# Designing a minibinder against a ketosteroid isomerase-like protein

The target is a ketosteroid isomerase-like protein from Pseudonocardiaceae.

Target sequence: MERIGHVGLRTDIRDENTRPLSTFELVQSLLARLGAQDAEGLTRLFAPQVEWRATDPTSSRWRCGVRTRREIESFFLATFSALGLEGLTVRRLLVDGEDAVVLGTARWRTVATTAVHEADFVLSVSVHRGVVDEYWLMQETVDPPSGSEPVRMR

Starting binder sequence: NDDDDLYGVNYGNDPKNRKLIKEIRKLMREFEEKVEAVEKLRERIEEAEEEGEDSEEEAEELKEQYEELLAQLFKELRKLLKKIRKKLEQ

Modelled complex:
Amino acid sequence: MERIGHVGLRTDIRDENTRPLSTFELVQSLLARLGAQDAEGLTRLFAPQVEWRATDPTSSRWRCGVRTRREIESFFLATFSALGLEGLTVRRLLVDGEDAVVLGTARWRTVATTAVHEADFVLSVSVHRGVVDEYWLMQETVDPPSGSEPVRMR
Amino acid sequence: NDDDDLYGVNYGNDPKNRKLIKEIRKLMREFEEKVEAVEKLRERIEEAEEEGEDSEEEAEELKEQYEELLAQLFKELRKLLKKIRKKLEQ
Repeated sequence: MERIGHVGLRTDIRDENTRPLSTFELVQSLLARLGAQDAEGLTRLFAPQVEWRATDPTSSRWRCGVRTRREIESFFLATFSALGLEGLTVRRLLVDGEDAVVLGTARWRTVATTAVHEADFVLSVSVHRGVVDEYWLMQETVDPPSGSEPVRMR
Repeated sequence: NDDDDLYGVNYGNDPKNRKLIKEIRKLMREFEEKVEAVEKLRERIEEAEEEGEDSEEEAEELKEQYEELLAQLFKELRKLLKKIRKKLEQ
């Protein structure tokens, strides 16, 4: 039974106006918004500045550094404009305090070609004050048919 | 006593998950070292290309090495992910 004191207006569309999520809840929200391809919702789960390490799904180039929420939103928008996420399987989720690791498989569809590929990944995050402030993704990339592919460098 | 643990909100003290997370992050760091080697080679190629004709043959040799290292890096990433998966399925 819901508490009567909670009868006020619920504008729970923004994380900064709701209770802090636990690490587990935050990671589940992150995964859900990835599956929905919700770049704006994803961005709200991050701190204003994030230590970011990720392989771009369209490139093998290692991307490290501190990123702002704006840069992170741009990354997700660009990713989802180039790749449709057709499926996301979480094989394991480990949580310990402020740290979490996700192992899973994503099924991507390249928008331009409609080709579908599965990519295994490991995602490591750190959470402080209810937001992600360290994000470290290693995701399998599509191998080119013969040798190097410019996607690795761009 | 430990009401936080009773309510299930204090996952921060699970030694099994803590150990697994540390082991996985160690494997990820080891892989990152291999990424650094590939990035260093790419930088050398860019340097050689900026020097023009005097370094054209060097740039071509470095690009061949780069292709081999990058292909190996993809293979190592697959091996890393399989290793992590096996560790977590035990």

The structures and binding effects described here, however plausible, are computed rather than measured.

## Trial 1

In the binder's second helix, L70 grazes target S60, and L77 grazes target M138, Q139 and E140. If we make L70M and L77A, do we lose predicted affinity?

Result: Yes, it falls, so the starting binder remains the working design. A77 only brushes target M138, and binder R78 loses its salt bridge to target E140. Either mutation could be responsible.

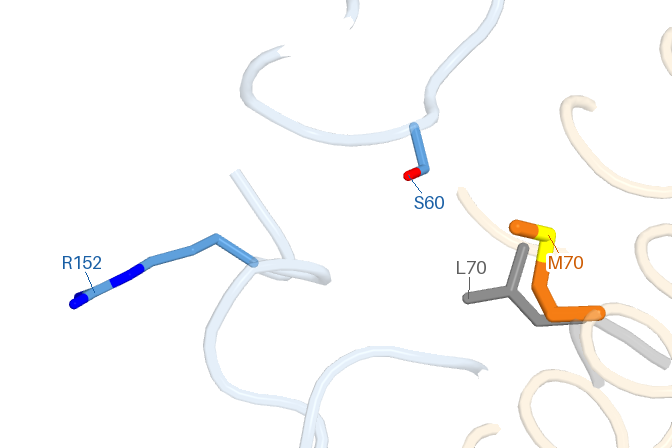
L70M beside target S60 and R152, with the old side chain gray, the new one orange and target residues blue. Only one of the repeated predictions is pictured each time, with dashes for its possible hydrogen bonds; the text goes by what most predictions agree on, which may be fewer bonds.

## Trial 2

Binder R85 lies against target L103 and the like-charged R91. Which direction does predicted affinity move with R85K?

Result: It stays about level, and R85 remains. Lysine gains a salt bridge to target D120 but still holds a positive charge near target R91.

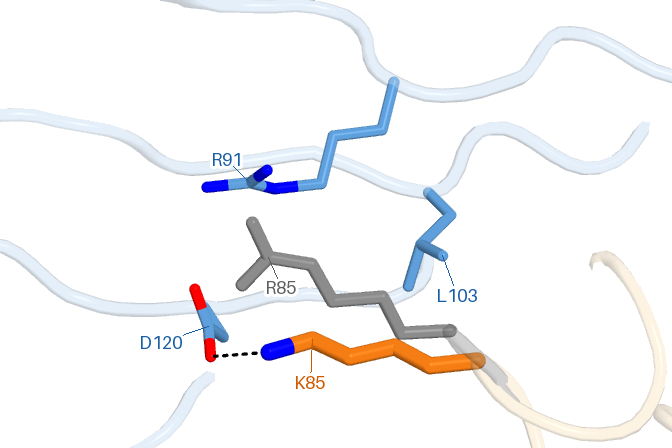
R85K with target R91, L103 and D120.

## Trial 3

N10, in the binder's strand, makes no lasting target contact. Is N10S predicted to make a weaker binder?

Result: Not weaker, just about equivalent, and the mutation is set aside. Serine finds no steady partner either.

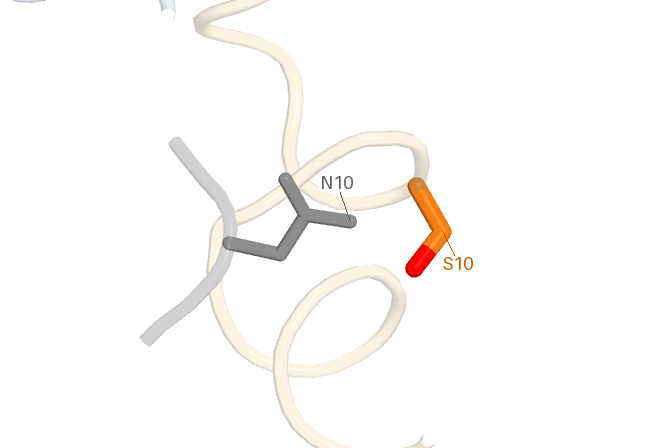
N10S, with the old binder overlaid on the new pose and no target residue near enough to draw.

## Trial 4

R29, in the binder's first helix, rests on target W136. How does modelled binding shift, if at all, with R29L?

Result: It hardly shifts, so R29 stays. Leucine rests on the same tryptophan, suggesting that this contact needs no charge.

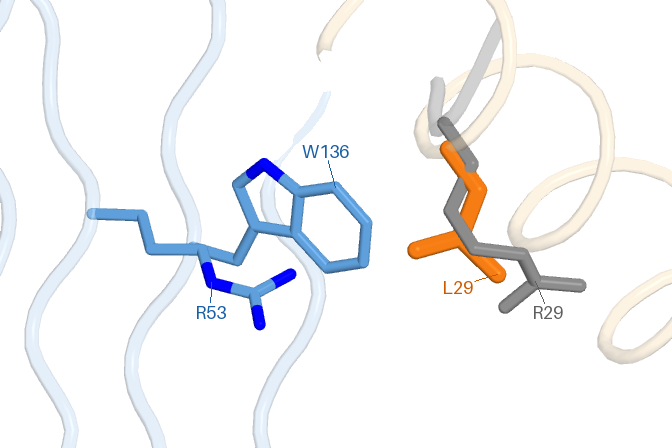
R29L with target R53 and W136.

## Trial 5

Binder R25 forms a salt bridge with target D99 and hydrogen bonds with target S124 and the V125 backbone. Binder L88 touches target R92, L94 and L103. Do R25N and L88I together cost predicted affinity?

Result: Yes, it falls sharply, and both are dropped. I88 preserves leucine's contacts, whereas N25 keeps only the bond to target S124. Asparagine's shorter reach is the likelier cause, though neither mutation is tested alone.

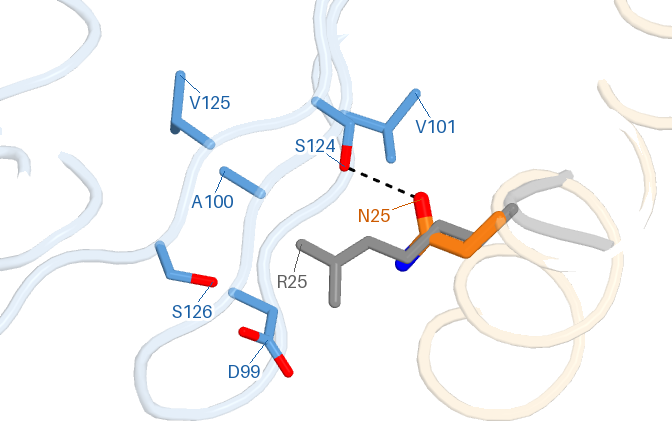
R25N with target D99, A100, V101 and S124 to S126.

## Trial 6

Binder R29 still leans on target W136. Which way does computed affinity move with R29N?

Result: Essentially nowhere, and the working design stands. Asparagine also touches target W136, so the position appears tolerant of quite different side chains.

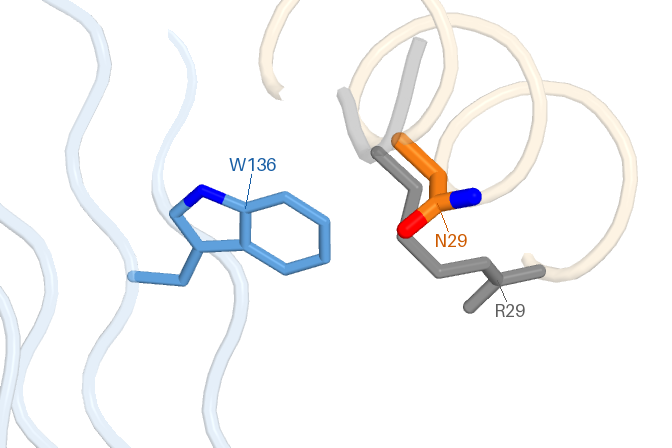
R29N beside target W136.

## Trial 7

Binder Y11 brushes target V95 and G97, while binder L81, in the second helix, sits against target D120, F121, V122 and E140. Are Y11V and L81V expected to weaken binding?

Result: Yes, predicted binding is weaker, and neither is kept. V11 meets target F24, but V81 retains only target D120. Valine may be too short to fill leucine's space, although Y11V could contribute.

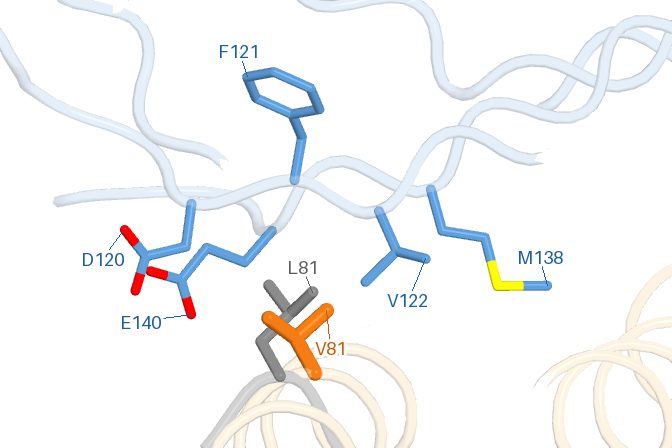
L81V with target D120 to V122, M138 and E140.

## Trial 8

In the first helix, binder I21 nestles among target L94, V95, D96, D99 and V101, and binder R25 bonds to target D99, S124 and V125. How does predicted binding shift with I21A and R25Y?

Result: It shifts far downward, and the pair is discarded. No reliable pose emerges, so new contacts cannot be read. Removing hydrophobic packing and a polar network together plausibly explains the loss.

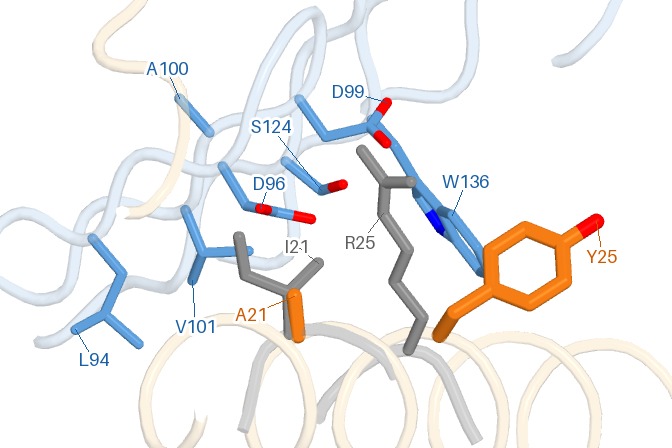
I21A and R25Y overlaid on the earlier design's pose, near target L94, D96, D99, V101, S124 and W136.

## Trial 9

Binder Y11 lightly touches target V95 and G97, and binder E32 forms a salt bridge with target R53. If we make Y11N and E32P, do we lose modelled affinity?

Result: Yes, it falls, and both are rejected. N11 grazes target F24, and P32 contacts target R53, W62 and C64. Proline lacks a backbone NH and may strain the first helix, but its effect cannot be separated from Y11N's.

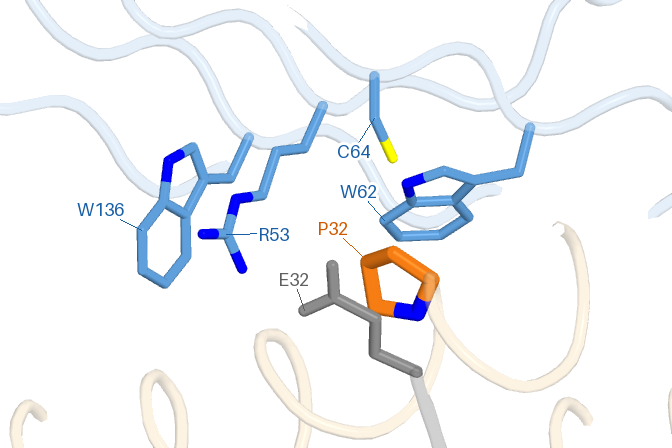
E32P with target R53, W62, C64 and W136.

## Trial 10

Binder N10 has no steady partner, and binder L77 only skims target M138, Q139 and E140. Which direction does predicted affinity move with N10S and L77K?

Result: Upward, and both join the working design. The pose shifts, and S10 makes a backbone-to-backbone hydrogen bond with target L93. K77 lies along target M138 and Q139, hydrogen bonding to target T141 and the Q139 backbone. Lysine's long stem and polar tip seem to suit this mixed surface. Since N10S alone changes little in trial 3, L77K probably matters, by itself or in combination.

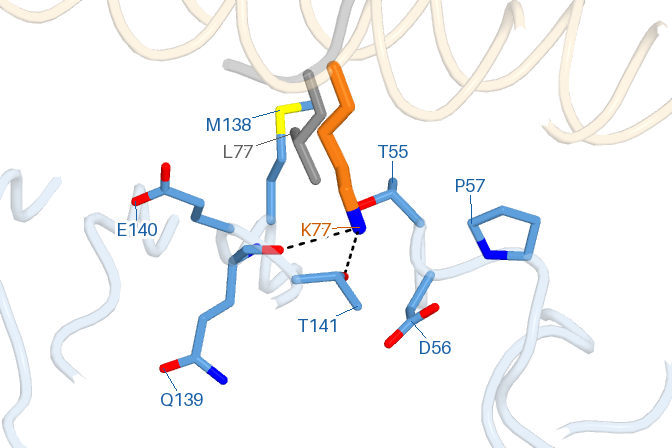
L77K with target T55 to P57 and M138 to T141.

## Trial 11

Binder M28, in the first helix, fits against target V122, S124, W136 and M138. Is M28V predicted to make a weaker binder?

Result: Yes, a far weaker one, so M28 stays. V28 touches only target W62 and W136, and the pose moves. Short, branched valine probably cannot reach into the surface that flexible methionine fills.

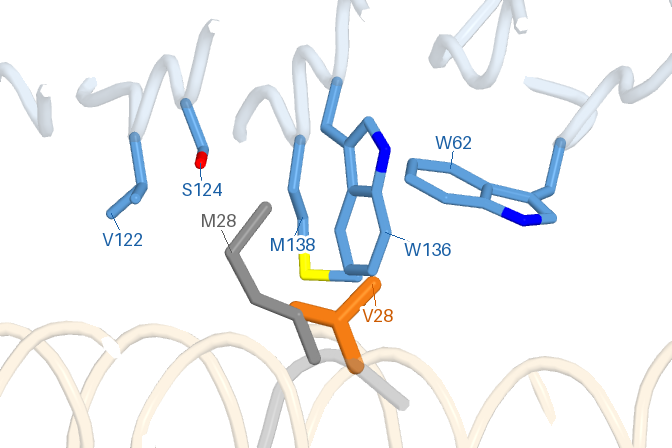
M28V with target W62, V122, S124, W136 and M138.

## Trial 12

In the second helix, binder F74 contacts target P57, T58 and T141, and binder L80 contacts target M138. How does computed binding shift, if at all, with F74S and L80Y?

Result: It barely shifts, although the pose does, and neither is adopted. S74 has no lasting contact, while Y80 still meets target M138.

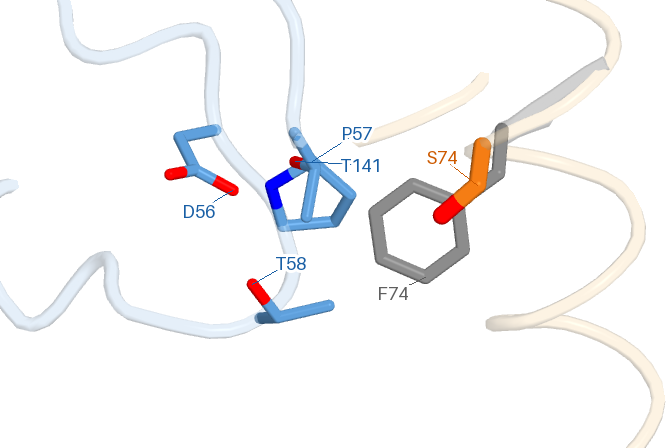
F74S, from the double mutant, with target D56 to T58 and T141.

## Trial 13

Binder F74 again starts against target P57, T58 and T141. If we make F74S alone, do we lose predicted affinity?

Result: No, it is roughly kept, and the working design is unchanged. Serine gives up the ring's contacts, which therefore seem dispensable.

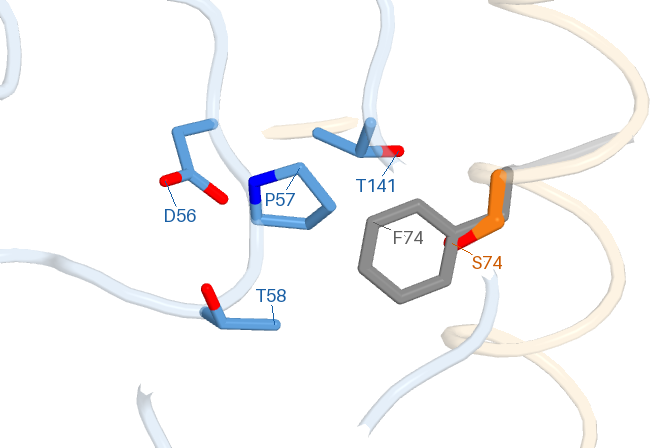
F74S alone, with target D56 to T58 and T141.

## Trial 14

Binder Y7, in a loop, has no stable contact, and binder Y66, in the second helix, grazes target P57. Where does modelled affinity go with Y7D and Y66A?

Result: It stays about put, and both tyrosines remain. Neither replacement engages the target, consistent with peripheral positions.

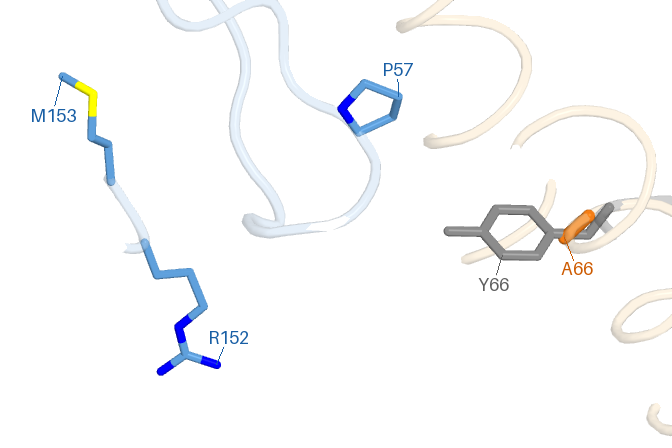
Y66A with target P57, R152 and M153.

## Trial 15

Binder R25 now pairs with target D99 and hydrogen bonds to target S124, S126 and the V125 backbone. Is R25A expected to weaken binding?

Result: Yes, predicted binding is much weaker, so R25 is retained. Alanine holds no steady contact, the pose moves, and binder N17 loses its hydrogen bond to target V95. This single mutation isolates the arginine, whose polar network likely anchors the first helix.

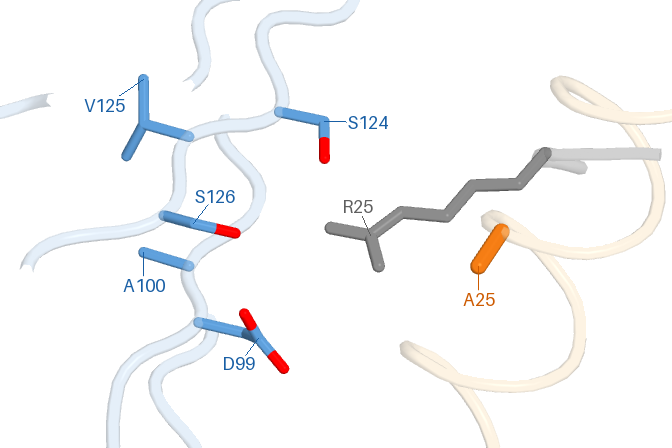
R25A with target D99, A100 and S124 to S126.

## Trial 16

Binder E32 forms a salt bridge with target R53 and touches target C64 and W136. How does predicted binding shift, if at all, with E32F?

Result: It shifts upward, and E32F enters the working design. In an adjusted pose, F32 lies against target R53, A54, T55 and C64, while binder E36 takes over the salt bridge. Binder R25 trades target D99 for target E134. The ring probably adds packing while its neighbour preserves the charge pairing.

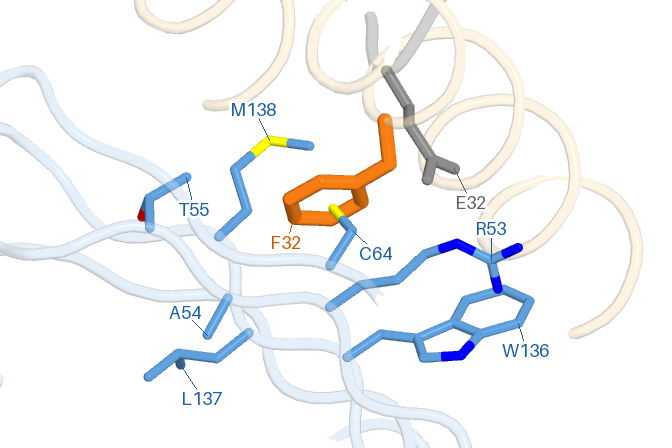
E32F with target R53 to T55, C64 and W136 to M138.

## Trial 17

Binder G8, in a loop, hydrogen bonds through its backbone to target R92 and L93. If we make G8R, do we lose computed affinity?

Result: No, it is about the same, and G8 stays. R8 keeps only the bond to target L93, but binder S10 bonds to target R92 and binder Y7 meets target V90 and R91, perhaps compensating.

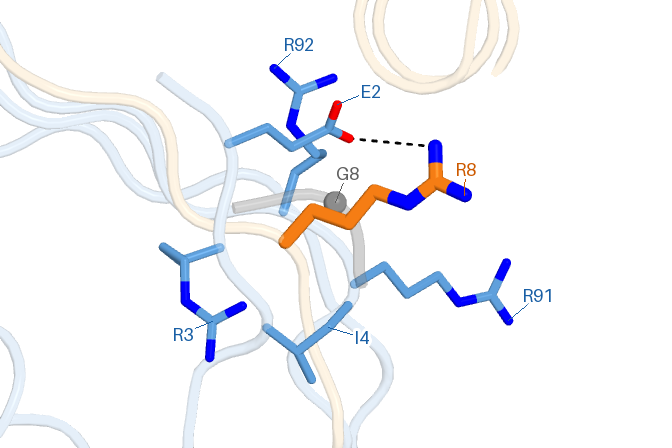
G8R with target E2 to I4, R91 and R92.

## What this target wants from a binder

The best design comes from trial 16. It carries N10S, E32F and L77K, and is predicted to bind far better than the start, with a confidently modelled interface.

Final binder sequence: NDDDDLYGVSYGNDPKNRKLIKEIRKLMREFFEKVEAVEKLRERIEEAEEEGEDSEEEAEELKEQYEELLAQLFKEKRKLLKKIRKKLEQ

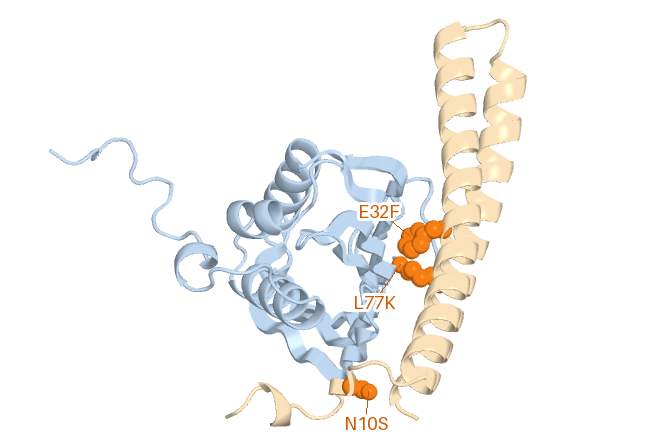
The final complex, with the target pale blue, the binder pale orange and side chains that differ from the start as orange spheres.

On the binder's first helix, the predictions favor arginine at 25, reaching target S124, S126 and a nearby carboxylate; methionine at 28, against target V122, W136 and M138; and phenylalanine at 32, beside target R53 and C64. On the second helix, they favor lysine at 77, bonding to target Q139 and T141. That gain is seen together with binder S10, whose backbone pairs with target L93 and V95 in the final model. Hydrophobic I21 and L81 also look worth keeping in the binder, though the evidence comes from paired mutations.

Binder positions 7, 8, 29, 66, 74, 80 and 85 tolerate the replacements tried, even where contacts disappear. The predictions argue most strongly against shortening binder residues 25 or 28 and, less certainly, against proline at 32 or smaller side chains at 21, 77 and 81.